# Design review: a nanobody against a VOC domain-containing protein

The starting design was a 117-residue nanobody modelled against a VOC domain-containing protein.

Target sequence: MKILQTLSRLYVNDLTSALEFHEELLGSPAAMRFKIPQIGLELAQIENILLIAGSDEALKPFRSTQATFLVDSLDEFKAYLEEKGAEILRGPNKVPTGKNMTVKHPDGSIVEYVEHSNRPENKK

Starting nanobody: QVQLVESGGGLVQSGDSLRLSCTASGRESSFLAMGWYRQAPGKRRELVADIYWNGVIIYADSVKGRFTISRDNTKDTVYLQMNSLKPEDTAVYYCNARDGLFSPGYWGKGTQVTVSS

Modelled complex:
């Protein structure tokens, strides 16, 4: 049971300007950029930052989630977190790319947990 | 296998109301979001309404104040109450359920709504 990477979720209104700023600040290009036009969002990952861009309305459903943890085994984390008094707010959900769930920790923080399917590449 | 089954479509007059329902099966855990999209002939499929796991609701501007999305306590069924229907609301209405932000989600087969003048 291992956390592979922790991502800070940053909610912004314009991805292009946020990318320019964060790529320069972190000294790294975005590893991934992804557009979800159905809900008016664009995403980019730079190192341990997940930029989530959209209008204030489009962002509203997502702002309550404070971090994303990439993990090796979602099922093992679920069992552990429940034993420690955390609440599973959503999921686990199986998708072709892996599994995901949203958890409220005992301290009230809300975190998305993501397990990627077995791939040699670090992709999300 | 997740399956989404819509019902409640039909032919109505301008000003009438309809209520659509969509029930998800083949899953025991909640989705990220469930909602409704529509596609009129020659147009792109567009969002009508979404309801998210945390209760946040998003409406398209064209339906605000006329349409209301809700869901049952099990979160397996969503409803779209469509009031003050207009001919411009004529479309195939599709239920959508999304497992996660990076998931394409699941689609129903659609239900036709036709609003005559």
């Amino acid at each position: 049971m291992k956390i592979l990477q922790t991502l800070s979720r940053l909610y912004v209104n314009d991805l292009t300007s946020a990318l320019e700023f964060h790529e320069e600040l972190l000294g790294s290009p975005a590893a991934m950029r992804f557009k979800i036009p159905q809900i008016g969002l664009e995403l980019a990952q730079i190192e341990n930052i997940l930029l989530i861009a959209g209008s204030d309305e489009a962002l509203k459903p997502f702002r309550s989630t404070q971090a994303t943890f990439l993990v090796d085994s979602l099922d093992e984390f679920k069992a552990y977190l429940e034993e420690k008094g955390a609440e599973i707010l959503r999921g686990p959900n199986k998708v072709p790319t892996g599994k995901n769930m949203t958890v409220k920790h005992p301290d009230g923080s809300i975190v998305e947990y993501v397990e990627h399917s077995n791939r040699p590449e670090n992709k999300k | 296998q997740v399956q989404l089954v819509e019902s409640g479509g039909g032919l109505v007059q301008s000003g009438d109301s309809l209520r659509l329902s969509c029930t998800a099966s083949g899953r025991e855990s909640s989705f990220l979001a469930m909602g409704w999209y529509r596609q009129a002939p020659g147009k792109r499929r567009e969002l009508v309404a979404d309801i998210y796991w945390n209760g946040v609701i998003i409406y398209a501007d064209s339906v605000k104040g006329r349409f209301t999305i809700s869901r049952d306590n099990t979160k397996d069924t969503v409803y779209l109450q469509m009031n003050s229907l207009k001919p411009e609301d004529t479309a195939v209405y599709y239920c959508n359920a999304r497992d996660g932000l990076f998931s394409p989600g699941y689609w129903g087969k659609g239900t036709q709504v036709t609003v005559s003048s």

All structures and binding outcomes here were computed, not measured. Numbering runs sequentially along each chain and follows no antibody scheme.

At the start, CDR1 hydrogen-bonded to target N93, while its L32 lay against target F62 and R90. CDR2 covered the target's helical stretch at K60, P61 and F62, and placed W53 on target L89, R90 and T102. CDR3 reached from target N93 and V95 to a hydrophobic patch around F34, I36 and L43. Framework residues Y37 and W107 rested on target Q38.

## S to D at position 30, V to I at position 56

This pair of mutations was predicted to bind more tightly than the start. Binder D30 kept serine's backbone hydrogen bond to target N93, and added packing against R90 and a hydrogen bond to the G91 backbone. Binder I56 covered target K60 and P61, as valine had, while binder S103 left target V95.

The added CDR1 contacts are a plausible cause, although neither mutation was tested alone. Both entered the working design, the best so far and the base for the next mutant.

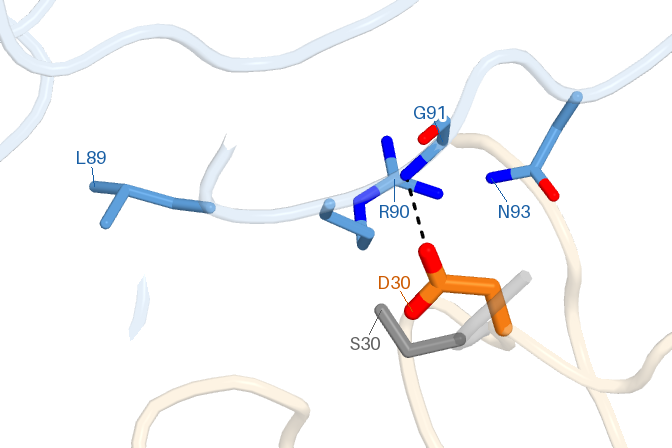
S to D at position 30 near target L89, R90, G91 and N93, with the old side chain gray, the new one orange and target residues blue. In every panel, a dashed line is a polar contact in that particular model; only those that persist from model to model count as bonds in the text.

## N to Y at position 54

Putting tyrosine here greatly loosened the working design's predicted grip. Binder N54, in CDR2, had hydrogen-bonded to the backbone of target P61, and the mutant could not be placed reliably. A bulky ring probably cannot replace a short amide so close to the target's main chain. N54 stayed.

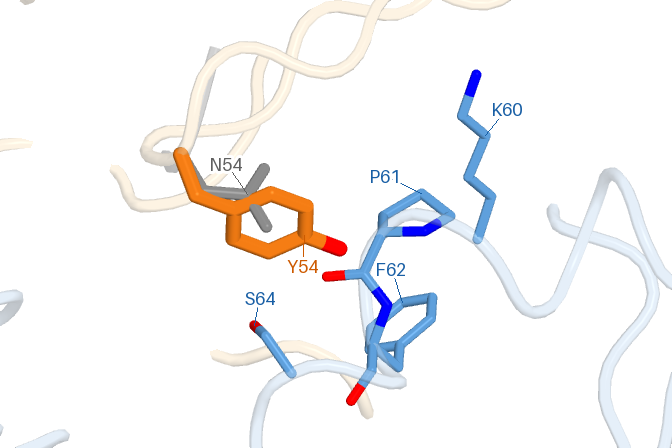
N to Y at position 54, overlaid on the earlier pose, with target K60, P61, F62 and S64.

## Y to W at position 52, D to V at position 99

The modelled grip of this double mutant loosened sharply. Binder Y52 had rested on target P61 and F62, and binder D99 had made a backbone hydrogen bond with target R90. No dependable pose emerged, and the loss could not be assigned to either mutation. Both were dropped.

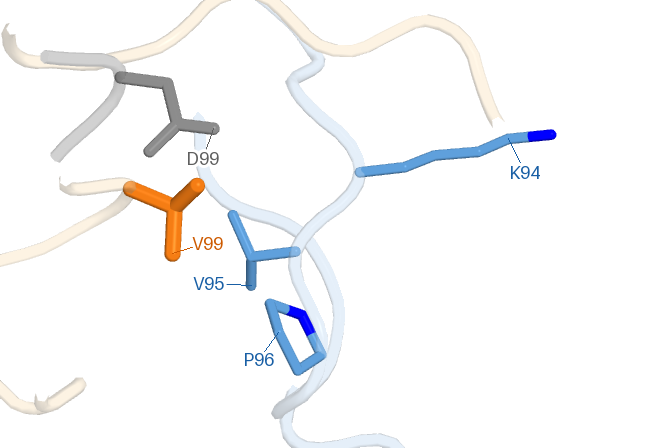
D to V at position 99, with target K94, V95 and P96.

## D to E at position 50, D to R at position 99

Compared with the working design, this mutant lost predicted affinity. Binder residue 50 only grazed target I39 with either side chain. Binder R99 kept the backbone bond to target R90 and added packing on N93, so the contacts did not explain the loss. Neither mutation was kept.

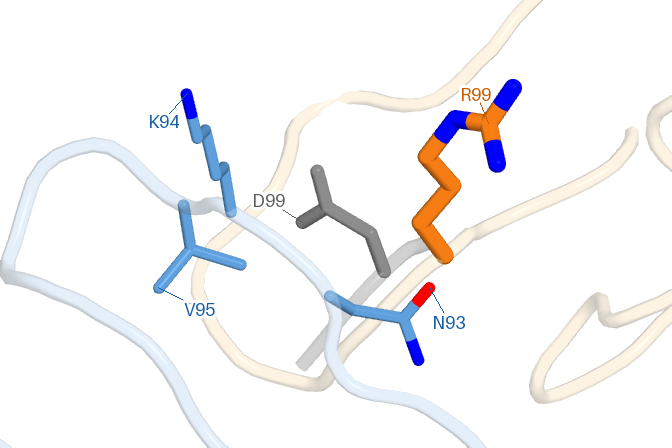
D to R at position 99, with target N93, K94 and V95.

## L to P at position 32

Proline here was flagged as much looser in prediction than the working design. Leucine had lain against target F62 and R90, and the mutant had no trustworthy placement. Proline restricts the backbone and removes its amide hydrogen, which may have distorted CDR1. The mutation was discarded.

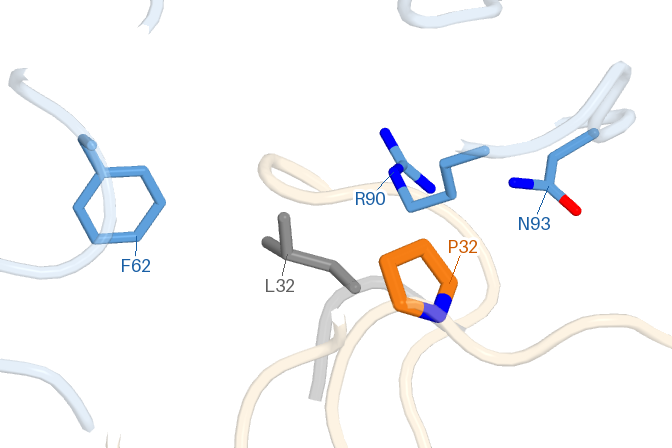
L to P at position 32, overlaid on the earlier pose, with target F62, R90 and N93.

## D to P at position 99

This mutant was computed to bind more tightly than the working design. Where aspartate had made a backbone hydrogen bond with target R90, proline showed backbone bonds with R90, N93 and N100, and packed against N93 and V95. Target Q38 also gained hydrogen bonds from binder Y37 and N96, and packing from binder R98.

The ring may hold CDR3 in a shape that fits these strands while offering target V95 a nonpolar neighbour. P99 was carried forward.

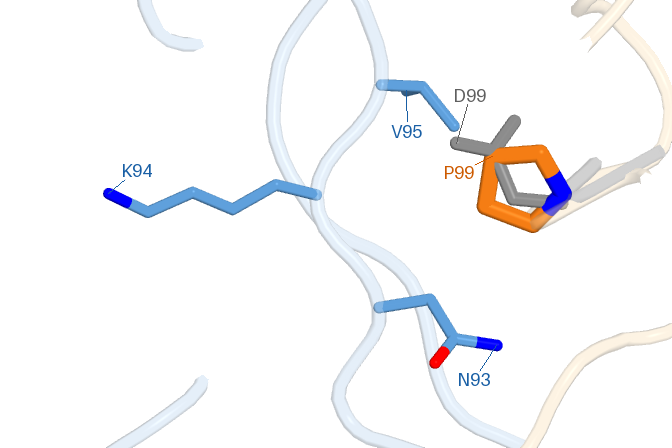
D to P at position 99, with target N93, K94 and V95.

## S to F at position 103

Adding phenylalanine to the working design improved its predicted grip. Serine had touched only target V95, whereas the ring reached P96 too, plausibly burying more nonpolar surface. Contacts with target Q38 shifted: binder P104 gained a backbone hydrogen bond, binder Y37 lost its bond to the Q38 backbone, and binder R98 disengaged. F103 was kept.

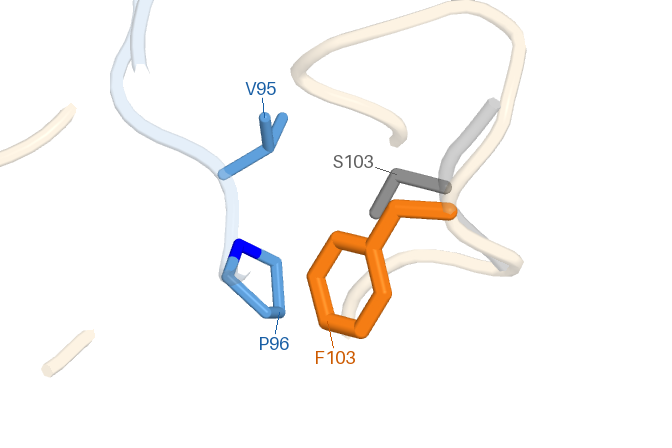
S to F at position 103, with target V95 and P96.

## F to L at position 102

The modelled grip neither tightened nor loosened appreciably. Phenylalanine had contacted target F34 and L43, while leucine reached only F34. This site appeared to tolerate a smaller hydrophobic side chain, but the working design retained F102.

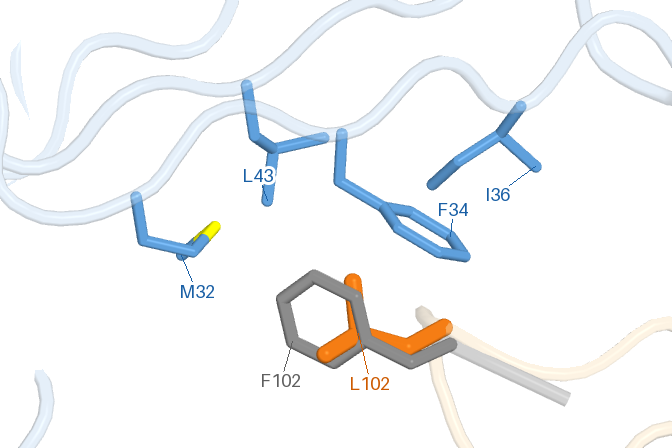
F to L at position 102, with target M32, F34, I36 and L43.

## F to I at position 103

Against the working design, this mutant showed a large loss of predicted affinity. Isoleucine held on to target V95 but missed P96. Binder P104 lost its backbone bond to target Q38, although binder L32 gained contact with target F62. Hydrophobicity alone seemed insufficient, perhaps because a branched side chain lacks the ring's reach and flat face. F103 stayed.

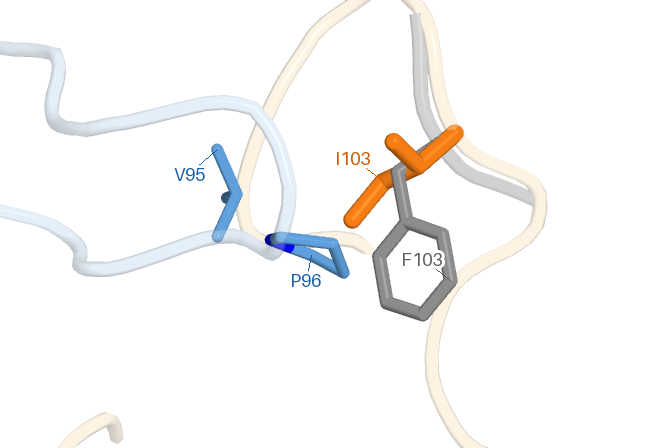
F to I at position 103, with target V95 and P96.

## I to Y at position 56

The prediction marked this mutant as looser than the working design. Tyrosine lay on target K60 and P61, just as isoleucine had. However, binder I58 lost contact with target E57, and binder P104 lost its backbone bond to target Q38. The larger side chain may have shifted how the nanobody sat, and it was not adopted.

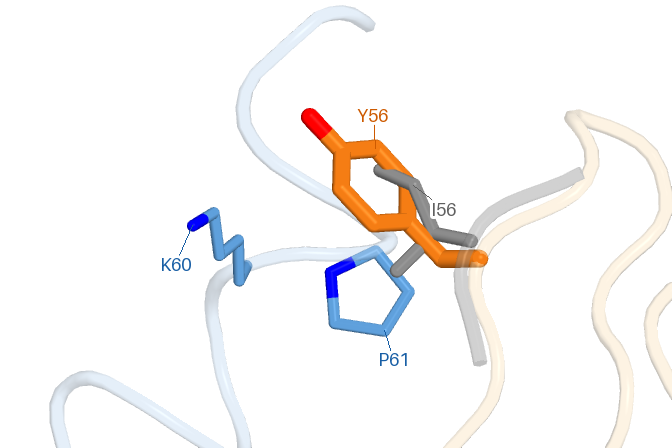
I to Y at position 56, with target K60 and P61.

## Y to F at position 52

Removing this hydroxyl gave a binder expected to be looser than the working design. The ring still rested on target P61 and F62. Binder P104 lost its backbone bond to target Q38, while binder L32, R98 and F102 gained contacts with target F62, Q38 and M32, respectively. These mixed changes did not clearly explain the preference for tyrosine, which was retained.

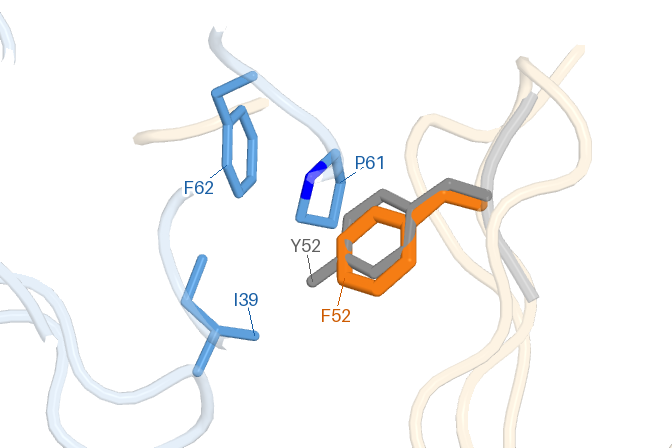
Y to F at position 52, with target I39, P61 and F62.

## Y to W at position 52, P to N at position 104

Introducing this pair severely weakened the predicted grip. Binder Y52 had covered target P61 and F62, and binder P104 had made a backbone bond with target Q38. The mutant gave no credible pose. Both mutants containing W52 fared this way, suggesting that the indole is too large, though it was never tested alone. The pair was dropped.

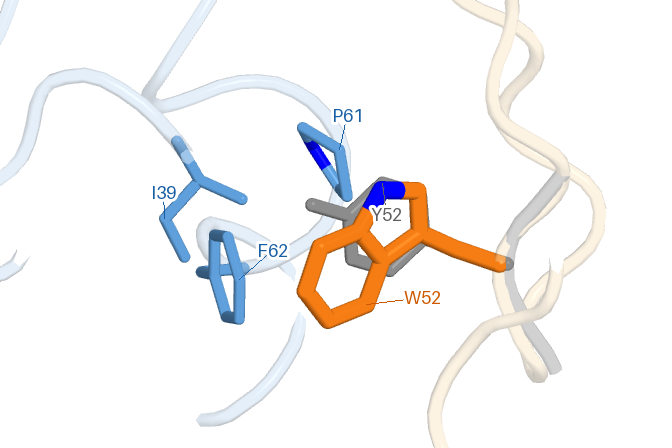
Y to W at position 52, overlaid on the earlier pose, with target I39, P61 and F62.

## P to L at position 99, F to I at position 103

This mutant's computed grip was far looser than the working design's. Binder L99 preserved proline's contacts with target N93, V95 and N100, and showed a backbone bond to R90. CDR1 also gained contacts. However, binder I103 again missed target P96, and the bond between binder P104 and target Q38 disappeared.

Since I103 alone had caused a large predicted loss, this said little about L99. Neither was kept.

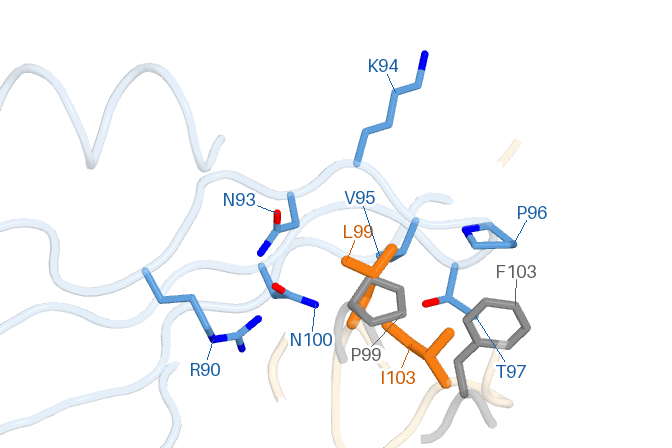
P to L at position 99 and F to I at position 103, with target R90, N93, V95, P96 and N100.

## I to Y at position 56, F to H at position 103

Relative to the working design, predicted affinity fell steeply. Binder Y56 remained on target K60 and P61. Binder H103 kept target V95 and exchanged P96 for packing and a hydrogen bond with T97. Despite added CDR1 packing, binder P99 left target N93, binder N96 lost its bond to target Q38, and binder Y37 switched to the Q38 backbone.

Y56 had been unfavorable alone, and a more polar ring at 103 may have added to the cost. Both were discarded.

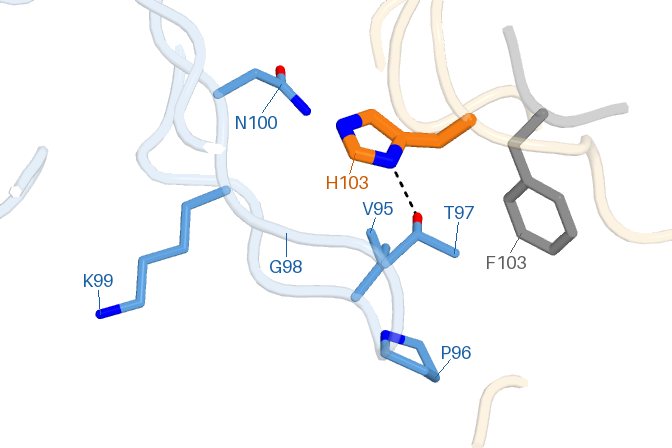
F to H at position 103, with target V95 through N100.

## E to I at position 28, L to E at position 32

This pair was flagged as tighter in prediction than the working design. Binder E28 had packed on target K94 and bonded to its backbone, whereas I28 had no consistent partner. Binder residue 32 moved from target R90 to F62, bringing its new negative charge near target E112.

Neither a lost contact nor neighbouring like charges would explain a gain, but CDR1 also rearranged. Binder D30 traded its earlier interactions for a backbone bond to target R90 and packing on G91, and binder F31 met target N93. That reseating may have outweighed the costs. Both mutations were carried forward, with their separate contributions unknown.

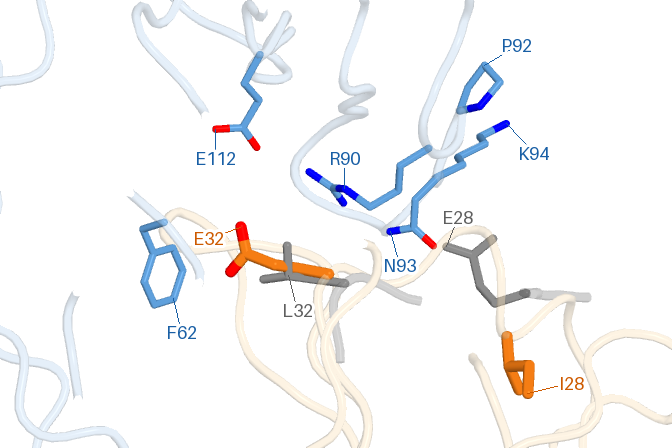
L to E at position 32 and E to I at position 28, with target F62, R90, N93, K94 and E112.

## S to T at position 29, F to L at position 103

This mutant was predicted to bind more loosely than the working design. Binder residue 29 only brushed target R90 and G91 in either form. By now, binder F103 lay among target V95, T97, G98, K99, N100, V114 and H116, of which leucine reached only V95 and T97. Binder F102 also lost target T68 and V114, while binder E32 gained target R90.

Poorer filling at 103 was the likelier cause, though it was not isolated. Neither mutation was kept.

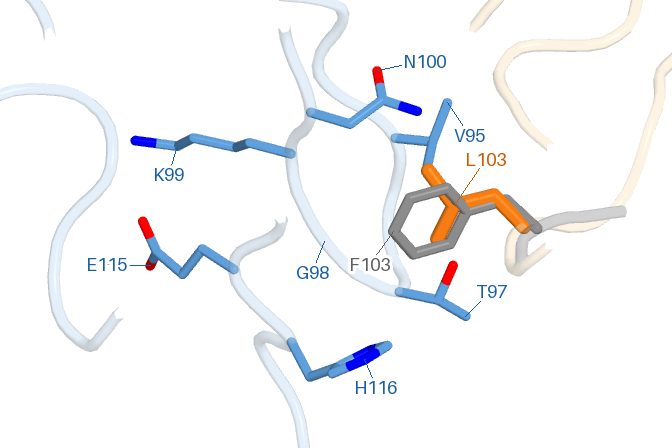
F to L at position 103, with target V95, T97, G98, K99, N100 and H116.

## The final design

The best design overall carried I28, D30, E32, I56, P99 and F103. It was predicted to bind far better than the start, with a confidently modelled interface.

Final sequence: QVQLVESGGGLVQSGDSLRLSCTASGRISDFEAMGWYRQAPGKRRELVADIYWNGIIIYADSVKGRFTISRDNTKDTVYLQMNSLKPEDTAVYYCNARPGLFFPGYWGKGTQVTVSS

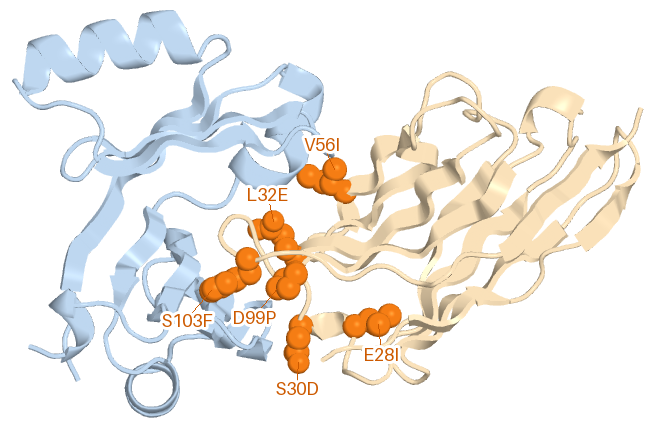
The whole final complex, with the target pale blue, the binder pale orange and side chains that differ from the start as orange spheres.

## What this target wants from a binder

In CDR3, the predictions favored proline at 99, beside target R90, V95 and N100, and phenylalanine at 103, filling the site between target V95 and H116. Each was supported by a single mutation. Binder L101 and F102 supplied further hydrophobic packing, and leucine was tolerated at 102 when tried. Binder Y37, N96 and W107 held target Q38.

In CDR2, the favored arrangement around target P61 was tyrosine at 52, a small hydrogen-bonding asparagine at 54 and an aliphatic residue at 56, with binder W53 on the nearby strands. In CDR1, it included D30 along target R90 to N93 and E32 against target F62, though both arrived in paired mutations.

The predictions argued against proline at binder position 32, tyrosine at 54 or 56, phenylalanine at 52 and isoleucine at 103. Tryptophan at 52 and leucine or histidine at 103 also looked unfavorable, on the weaker evidence of double mutants.